Side-chain swaps in a minibinder against a rhodanese domain

The starting design was a helical minibinder of 88 residues, modelled with its third and fourth helices lying against a largely nonpolar patch on a rhodanese domain-containing protein from Eubacteriales.

Target sequence: MKLLLKKYLIKYEDIKDEITVDVRTKEQYSENNVFKYNIPIMTKEEHDFLHRHLFWAEVIVIYGMIKNIKEITKDLIRVSHNKTKALIIGCSKGRLRSPTMWAYAKLIGINAKVLENGILGIKKY

Starting design: SDEELIAELLKVIDEMVKNGNTEKQAKKLAKLLKKFAKEVDDEDIKLVLSVAQGFLKKALKNGDDGKEAMKMVKRFIKEVFEDDEDDQ

Modelled complex:
Amino acid sequence: MKLLLKKYLIKYEDIKDEITVDVRTKEQYSENNVFKYNIPIMTKEEHDFLHRHLFWAEVIVIYGMIKNIKEITKDLIRVSHNKTKALIIGCSKGRLRSPTMWAYAKLIGINAKVLENGILGIKKY
Amino acid sequence: SDEELIAELLKVIDEMVKNGNTEKQAKKLAKLLKKFAKEVDDEDIKLVLSVAQGFLKKALKNGDDGKEAMKMVKRFIKEVFEDDEDDQ
Repeated sequence: MKLLLKKYLIKYEDIKDEITVDVRTKEQYSENNVFKYNIPIMTKEEHDFLHRHLFWAEVIVIYGMIKNIKEITKDLIRVSHNKTKALIIGCSKGRLRSPTMWAYAKLIGINAKVLENGILGIKKY
Repeated sequence: SDEELIAELLKVIDEMVKNGNTEKQAKKLAKLLKKFAKEVDDEDIKLVLSVAQGFLKKALKNGDDGKEAMKMVKRFIKEVFEDDEDDQ
């Protein structure tokens, strides 16, 4: 991991009272919902498309987020209590979807960190 | 060299602030973010620049206030890449 994101990473055991947001698909969240909120960065269909085209993964994730940006923004503002509460953003492995949503949360003025190693990296699982 | 590229980007952003936050400057910033995202090697830096560029481009396309979007992007880039002074 590069030095840039290191200060924005957090381990699961270090989460205190921050608000936890899972950015995986609704379907993934329904199977494993450790985090309090689900704000999918992309739909199941878009996520399936990403897996068929992994060479373009970063572009696909950013495009999906931008396509859904109105709903994502509304949900981020809601769960952060109008940008006053810090968020911990997690996806499966913490490598693409959650850093992308983290960047957007920071861009709109919400304090945020990324769950290191993602939700699948939590030892209980 | 990624450090040199980011230092150059921050310098250009500071100069753009002196010229105001106009729609013309927002279009220029979007082009610069795309250019720097292609040139840097670090994937995390590419991601940050690409998200900023995508947001700004979307705001300009939909007729949103390009001046406000530009202001948000400049603050975001500075926050992520400039040194933290909270310990001072």

On binder helix 3, L47, V48, V51 and F55 followed a surface formed by target I62, M65 and the helical stretch from P99 to L107. On binder helix 4, M72 and F76 flanked target L107, R75 hydrogen-bonded to its backbone, and E79 formed a salt bridge with target K106. All structures here were predicted, and all binding outcomes were computed from their interfaces rather than measured. Each step applied several swaps to the baseline, the best design up to that point.

(1) The first step was A52->D/K58->L/V80->L/E82->Q. Binder A52 had grazed target L107, K58 had rested on target I66 and V80 on target L4, while E82 had no regular partner. Per the model, binding moved sharply downward from the baseline. The variant could not be placed reliably, perhaps because aspartate brought a charge beside a leucine.

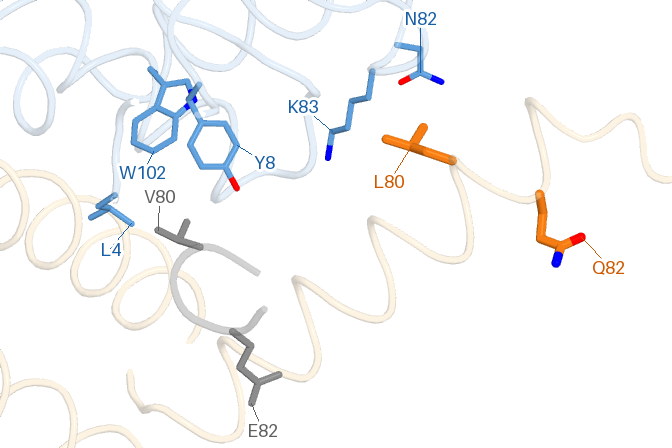
V80->L and E82->Q on the baseline pose near target L4, Y8 and W102, with old side chains gray, new ones orange and target residues blue. Dashes in these pictures mark polar contacts in a single prediction; a bond that most other predictions lack is treated as absent in the text.

(2) In D44->I/V51->I/R75->Q/F76->K, the old residues had all made contact: D44 with target L5, V51 with target I62, M65, A103 and Y104, R75 with the target backbone, and F76 with target A103, K106 and L107. The variant was predicted to bind far less avidly than the baseline. Its position was uncertain; a lysine would plausibly cover that nonpolar patch poorly.

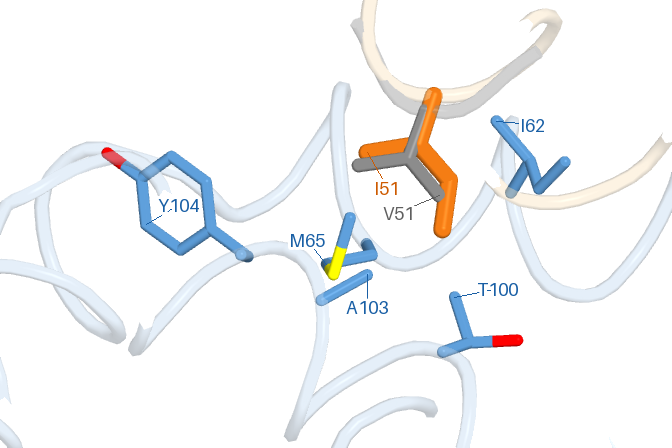
V51->I on the baseline pose, among target I62, M65, A103 and Y104.

(3) S50->E/A52->V/K58->G/F76->Y altered light contacts with target E58 and I62 (S50) and target L107 (A52), along with the packing of binder K58 and F76. The predicted result was a large loss in affinity, without a dependable pose. Glutamate may have repelled target E58, and glycine both removes a side chain and tends to weaken a helix.

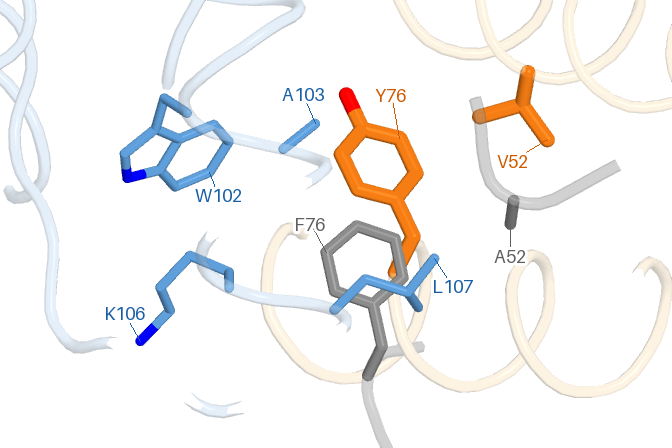
F76->Y and A52->V, with target W102, A103, K106 and L107.

(4) I45->F/A52->S/R75->H/E79->S replaced two residues that brushed target L4 and L107, and the two that made helix 4's polar links to target L107 and K106. Modelled binding fell steeply, and no trustworthy complex emerged. Histidine may have been too short to reach the backbone as arginine had.

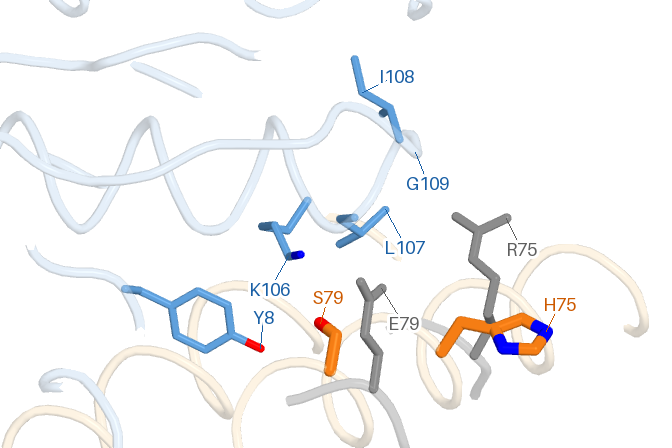
E79->S and R75->H on the baseline pose, beside target K106 and L107.

(5) Next came I45->W/R75->A/F76->Y/E82->I. Binder R75 and F76 had both held target L107, whereas I45 and E82 had contributed little or no contact. The variant was expected to bind much less avidly, and its placement was unresolved. Alanine cannot supply arginine's side-chain hydrogen bond, and tyrosine's hydroxyl may have fitted poorly at 76.

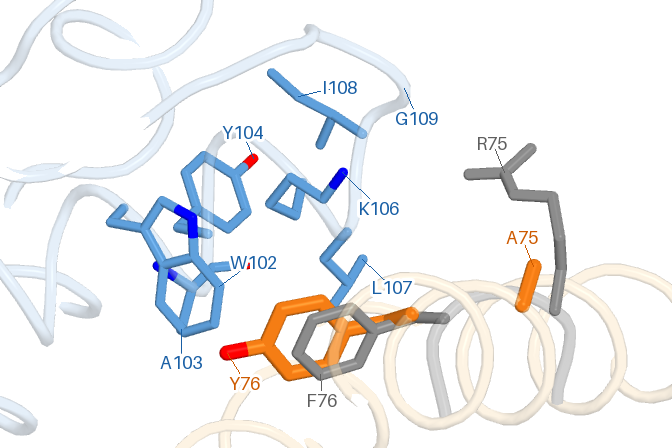
F76->Y and R75->A on the baseline pose, near target A103, K106 and L107.

(6) D42->P/F55->R/F76->L/E79->R changed a loop residue skimming target K2, both phenylalanines on target L107, and the partner of target K106. Computed affinity suffered a large loss. The model settled on no arrangement, possibly because two aromatic rings were gone and a positive charge now stood where target K106 had found a negative one.

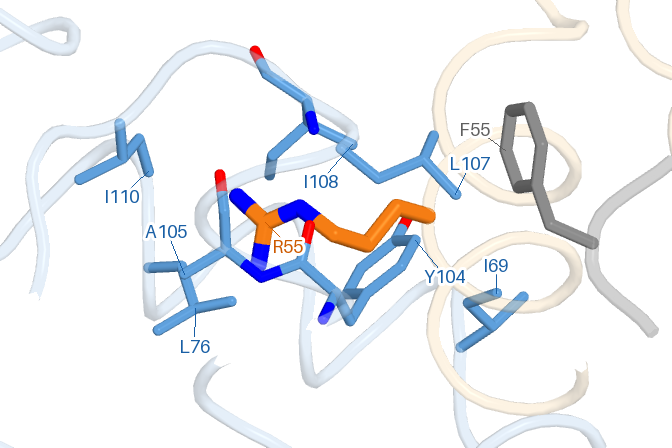
F55->R on the baseline pose, near target I69, Y104 and L107.

(7) I45->L/V48->E/V51->L/F76->R involved the marginal I45, the valine lying on target W102 (V48), and the central V51 and F76. Per the model, binding dropped far below the baseline. No credible pose resulted; two charges introduced into a nonpolar face would probably be costly to shield from water.

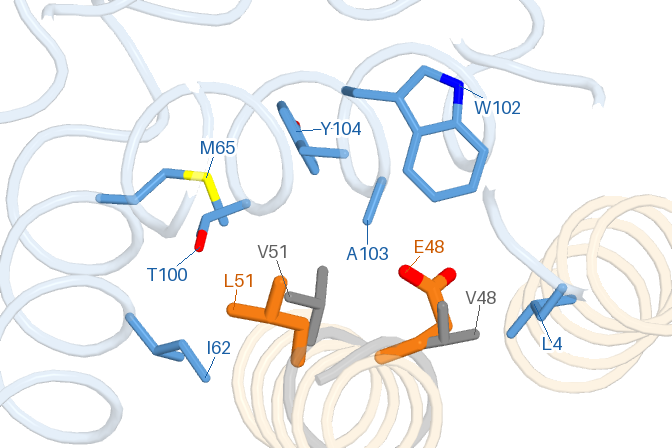
V51->L and V48->E on the baseline pose, with target I62, M65, W102 and A103.

(8) In I13->V/F55->Y/V80->I/D87->S, binder F55 had lain on target Y104 and L107 and V80 on target L4, while I13 and D87 had no lasting contact. The variant was predicted to bind more avidly and became the baseline. Binder Y55 kept the old partners and added target I69, and I80 now met target Y8 and W102. Modest extensions that preserved each side chain's character may have covered more surface, although no swap was isolated.

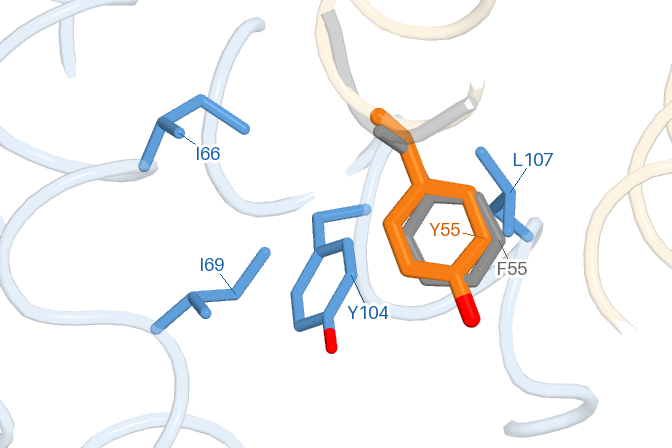
F55->Y, with target I66, I69, Y104 and L107.

(9) V51->S/F76->V/E79->Y/I80->Y touched both central residues, the salt bridge to target K106, and the isoleucine on target Y8 and W102. The prediction was a large loss in affinity against the new baseline. The binder found no clear seat, perhaps because serine and valine left too little nonpolar bulk over target A103.

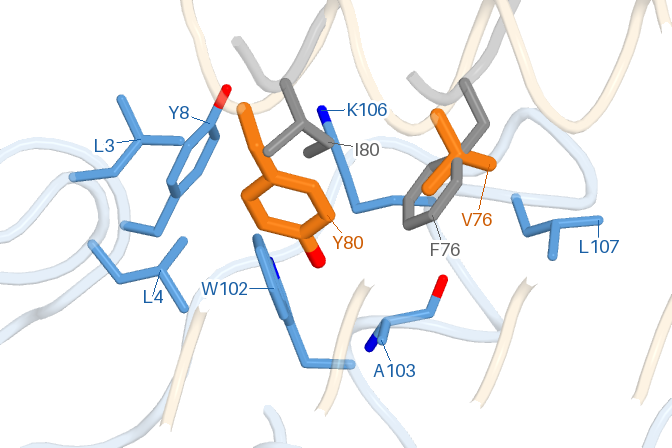
I80->Y and F76->V on the baseline pose, near target Y8, W102, A103 and L107.

(10) A52->Q/Y55->H/F76->E/F81->Y changed three residues around target L107, together with F81, which no longer made regular contact. Modelled binding moved far downward, and the pose was doubtful. Surrounding an exposed leucine with polar groups probably removed much of the hydrophobic incentive to associate.

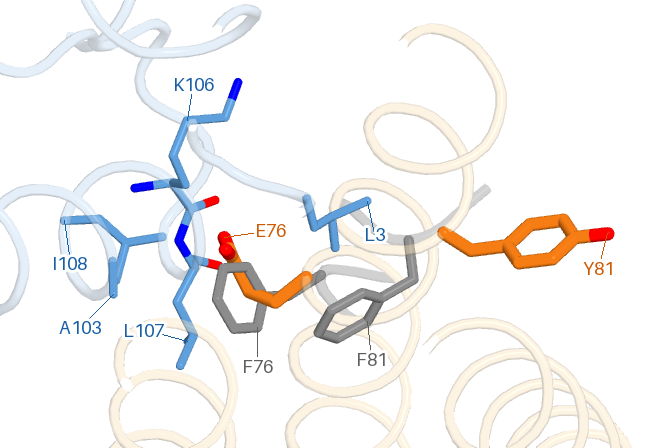
F76->E and F81->Y on the baseline pose, near target A103, K106 and L107.

(11) D42->Y/V51->W/Y55->V/I80->Y replaced the loop residue near target K2 and three packing residues, including Y55 on target I69, Y104 and L107. The variant was expected to bind far less avidly and could not be positioned with confidence. Tryptophan may have overfilled a site suited to valine, while valine fell short of tyrosine's reach.

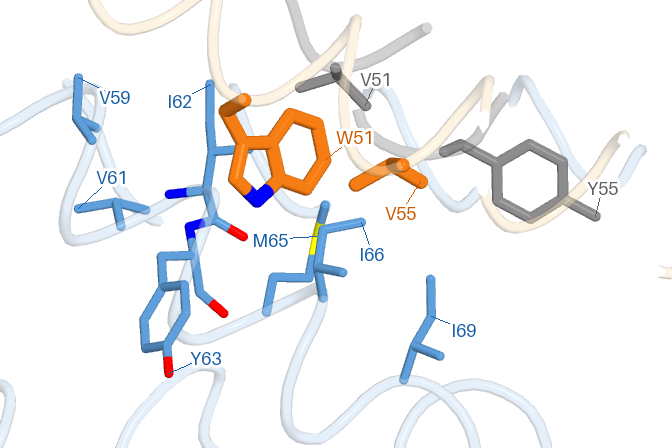
V51->W and Y55->V on the baseline pose, near target I62, M65, I66 and I69.

(12) Before S50->Y/K58->M/E79->Q/I80->G, binder S50 had skimmed target E58 and I62, while the other three had engaged target I66, K106 and the Y8/W102 pair, respectively. Predicted affinity showed a large loss, with no convincing complex. Tyrosine may have crowded the rim, and glycine may have loosened helix 4.

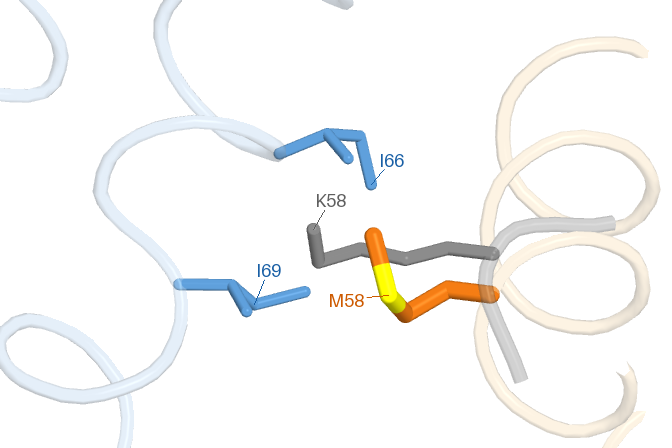
K58->M on the baseline pose, beside target I66 and I69.

(13) In I45->V/S50->A/M72->A/F81->L, only M72 had made substantial contact, with target L107 and I108. Per the model, binding moved downward. Binder A72 merely grazed target L107, A50 brushed target I62, and V45 and L81 had no consistent partners. The loss of methionine's long nonpolar chain was the likeliest explanation.

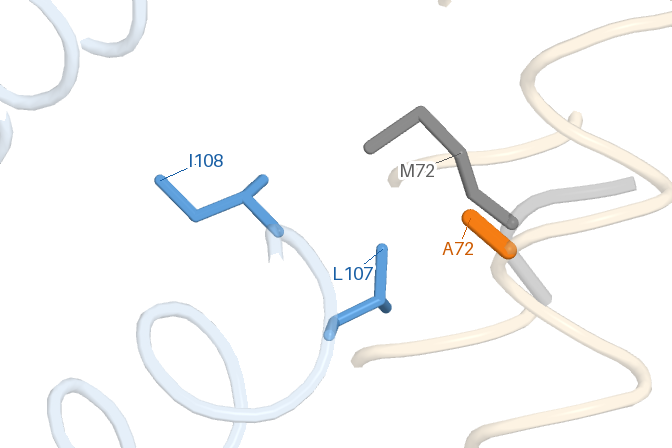
M72->A, with target L107 and I108.

(14) D42->S/V48->F/V51->I/E79->D altered the light touch on target K2, the valines on target W102 and A103, and the salt bridge. The variant was expected to bind much less avidly. Binder F48 reached target W102 and A103, but I51 exchanged target A103 and Y104 for T100. Binder D79 only brushed target Y8 and K106, S42 lost contact, and I80 left target Y8. The added bulk may have displaced helix 3 from its close fit.

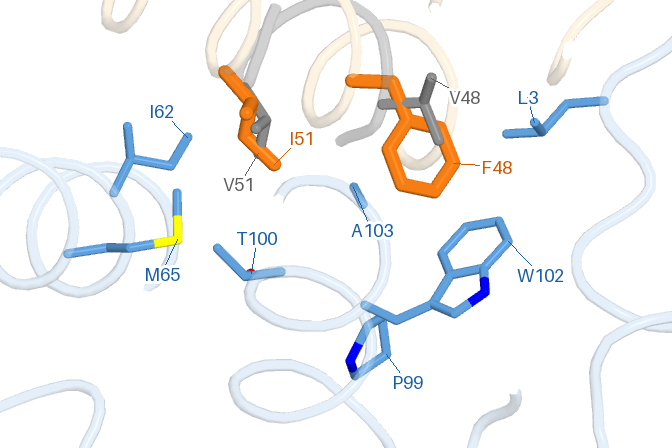
V51->I and V48->F, among target I62, M65, T100, W102 and A103.

(15) I45->A/E79->S/I80->E/D84->N combined two residues lacking regular contacts with E79, paired to target K106, and I80, against target Y8 and W102. The computed outcome was a large loss in affinity. The pose was indeterminate, and a carboxylate beside two aromatic rings was one plausible cause.

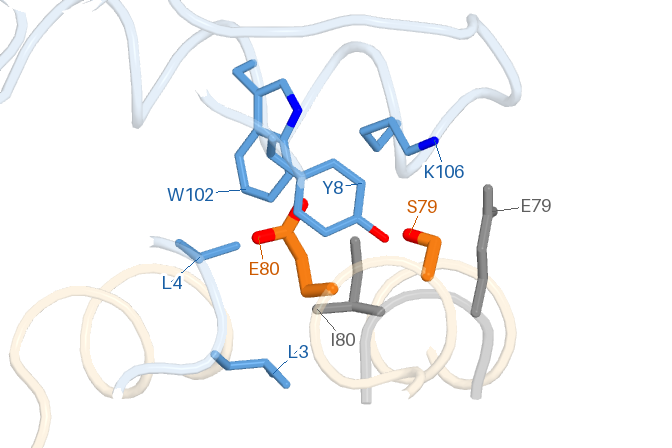
I80->E and E79->S on the baseline pose, near target Y8, W102 and K106.

(16) In E3->L/D44->T/A52->S/Y55->L, binder E3 and A52 had lightly touched target M1 and L107, D44 now lay against target L4, and Y55 spanned target I69, Y104 and L107. Modelled binding fell far below the baseline, without a reliable pose. Leucine's greasiness may have been no substitute for a broad, flat ring.

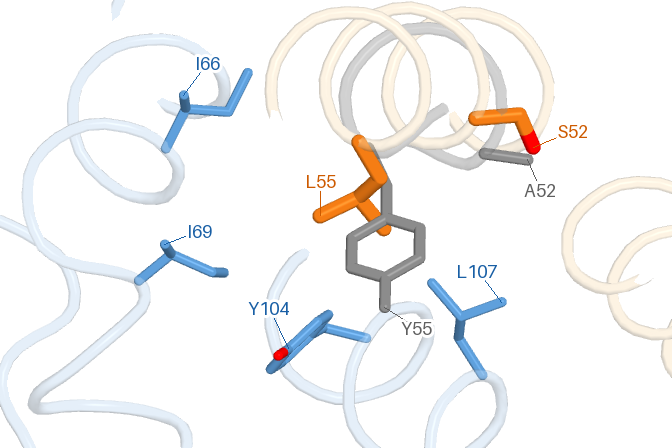
Y55->L and A52->S, with target I66, I69, Y104 and L107.

(17) A52->F/G54->P/I80->L/D84->I changed two small residues grazing target L107 and I66, the isoleucine on target Y8 and W102, and the uninvolved D84. The variant was predicted to bind far less avidly, and its placement remained unclear. Proline lacks the backbone hydrogen-bond donor a helix needs and may have distorted helix 3.

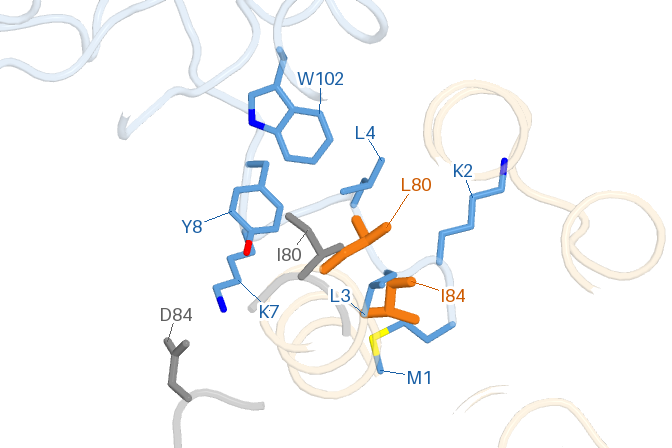
I80->L and D84->I on the baseline pose, near target L4, Y8 and W102.

(18) D44->R/I45->K/S50->H/V51->T ran along helix 3, where D44 had met target L4, I45 nothing steadily, S50 the rim at target E58 and I62, and V51 the central hollow. The prediction was a large loss in affinity, with no settled complex. Threonine resembles valine in shape, but its hydroxyl may have been unwelcome among nonpolar neighbours.

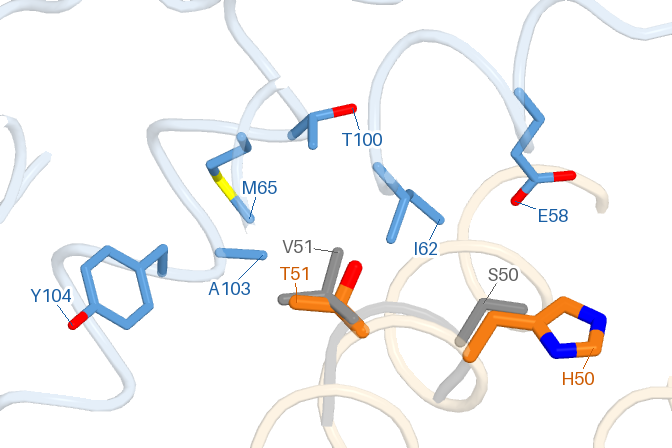
V51->T and S50->H on the baseline pose, with target E58, I62, M65 and Y104.

(19) In V48->M/N62->D/E79->F/D83->A, binder V48 had rested on target W102 and E79 had paired with target K106, while N62 and D83 had no regular partners. Per the model, binding moved upward, and the variant became the baseline. Binder M48 kept target W102 and joined A83 and I45 around target L4, while binder D44 gained hydrogen bonds to the backbone of target L4 and L5. Binder D62 and F79 only brushed target K70 and K106, respectively, and I80 lost its aromatic partners. A closer hold on the target's N-terminal segment apparently outweighed the lost salt bridge and packing, though no single swap could be credited.

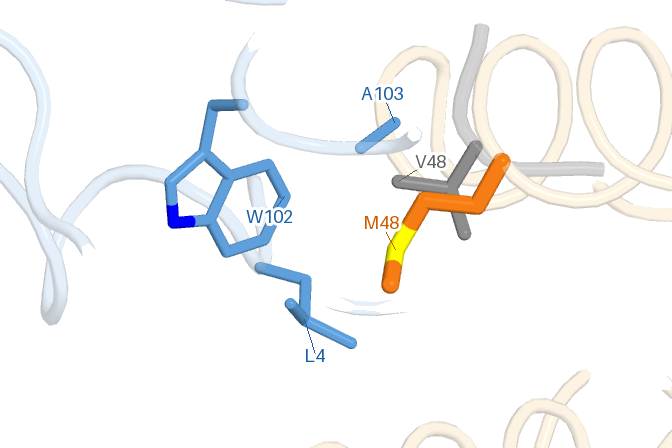
V48->M, with target L4, W102 and A103.

The best design overall carried the swaps of steps 8 and 19. It had a confidently modelled interface and was predicted to bind better than the start.

Final design: SDEELIAELLKVVDEMVKNGNTEKQAKKLAKLLKKFAKEVDDEDIKLMLSVAQGYLKKALKDGDDGKEAMKMVKRFIKFIFEADEDSQ

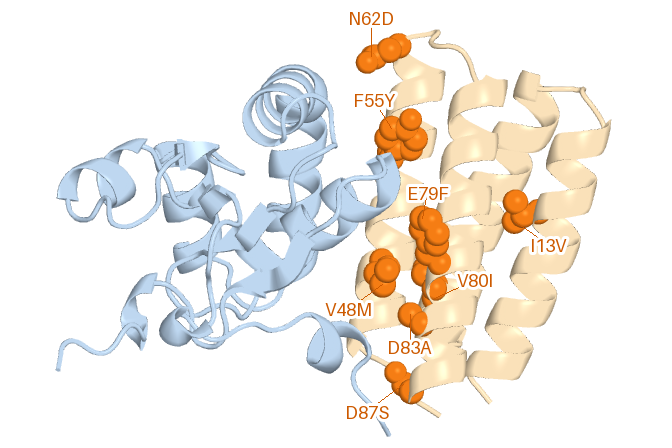
The whole final complex, with the target pale blue, the binder pale orange, and side chains that differ from the start as orange spheres.

Because swaps always came in groups, preferences at single positions remained inferences. The predictions favored a closely fitted nonpolar centre: binder L47 against target E58, I62, P99 and T100, a compact valine at 51 among target I62, M65, A103 and Y104, and phenylalanine at 76 over target A103, K106 and L107. Every variant replacing V51 or F76 fared much worse. Around target L107 the predictions also favored an aromatic ring, phenylalanine or tyrosine, at binder 55, a long nonpolar chain at 72, arginine at 75 to reach the backbone, and alanine at 52.

At one edge, binder K58 lay along target I66 and I69. At the other, the predictions favored enclosing target L4 with binder I45, a flexible M48 and a small A83, while binder D42 and D44 hydrogen-bonded to the nearby backbone and D86 paired with target K7. The salt bridge to target K106 was dispensable in that setting. The changes to avoid, by these predictions, were charged or polar replacements in the nonpolar centre, added bulk at 51, loss of the rings at 55 and 76, and new proline or glycine within the contacting helices.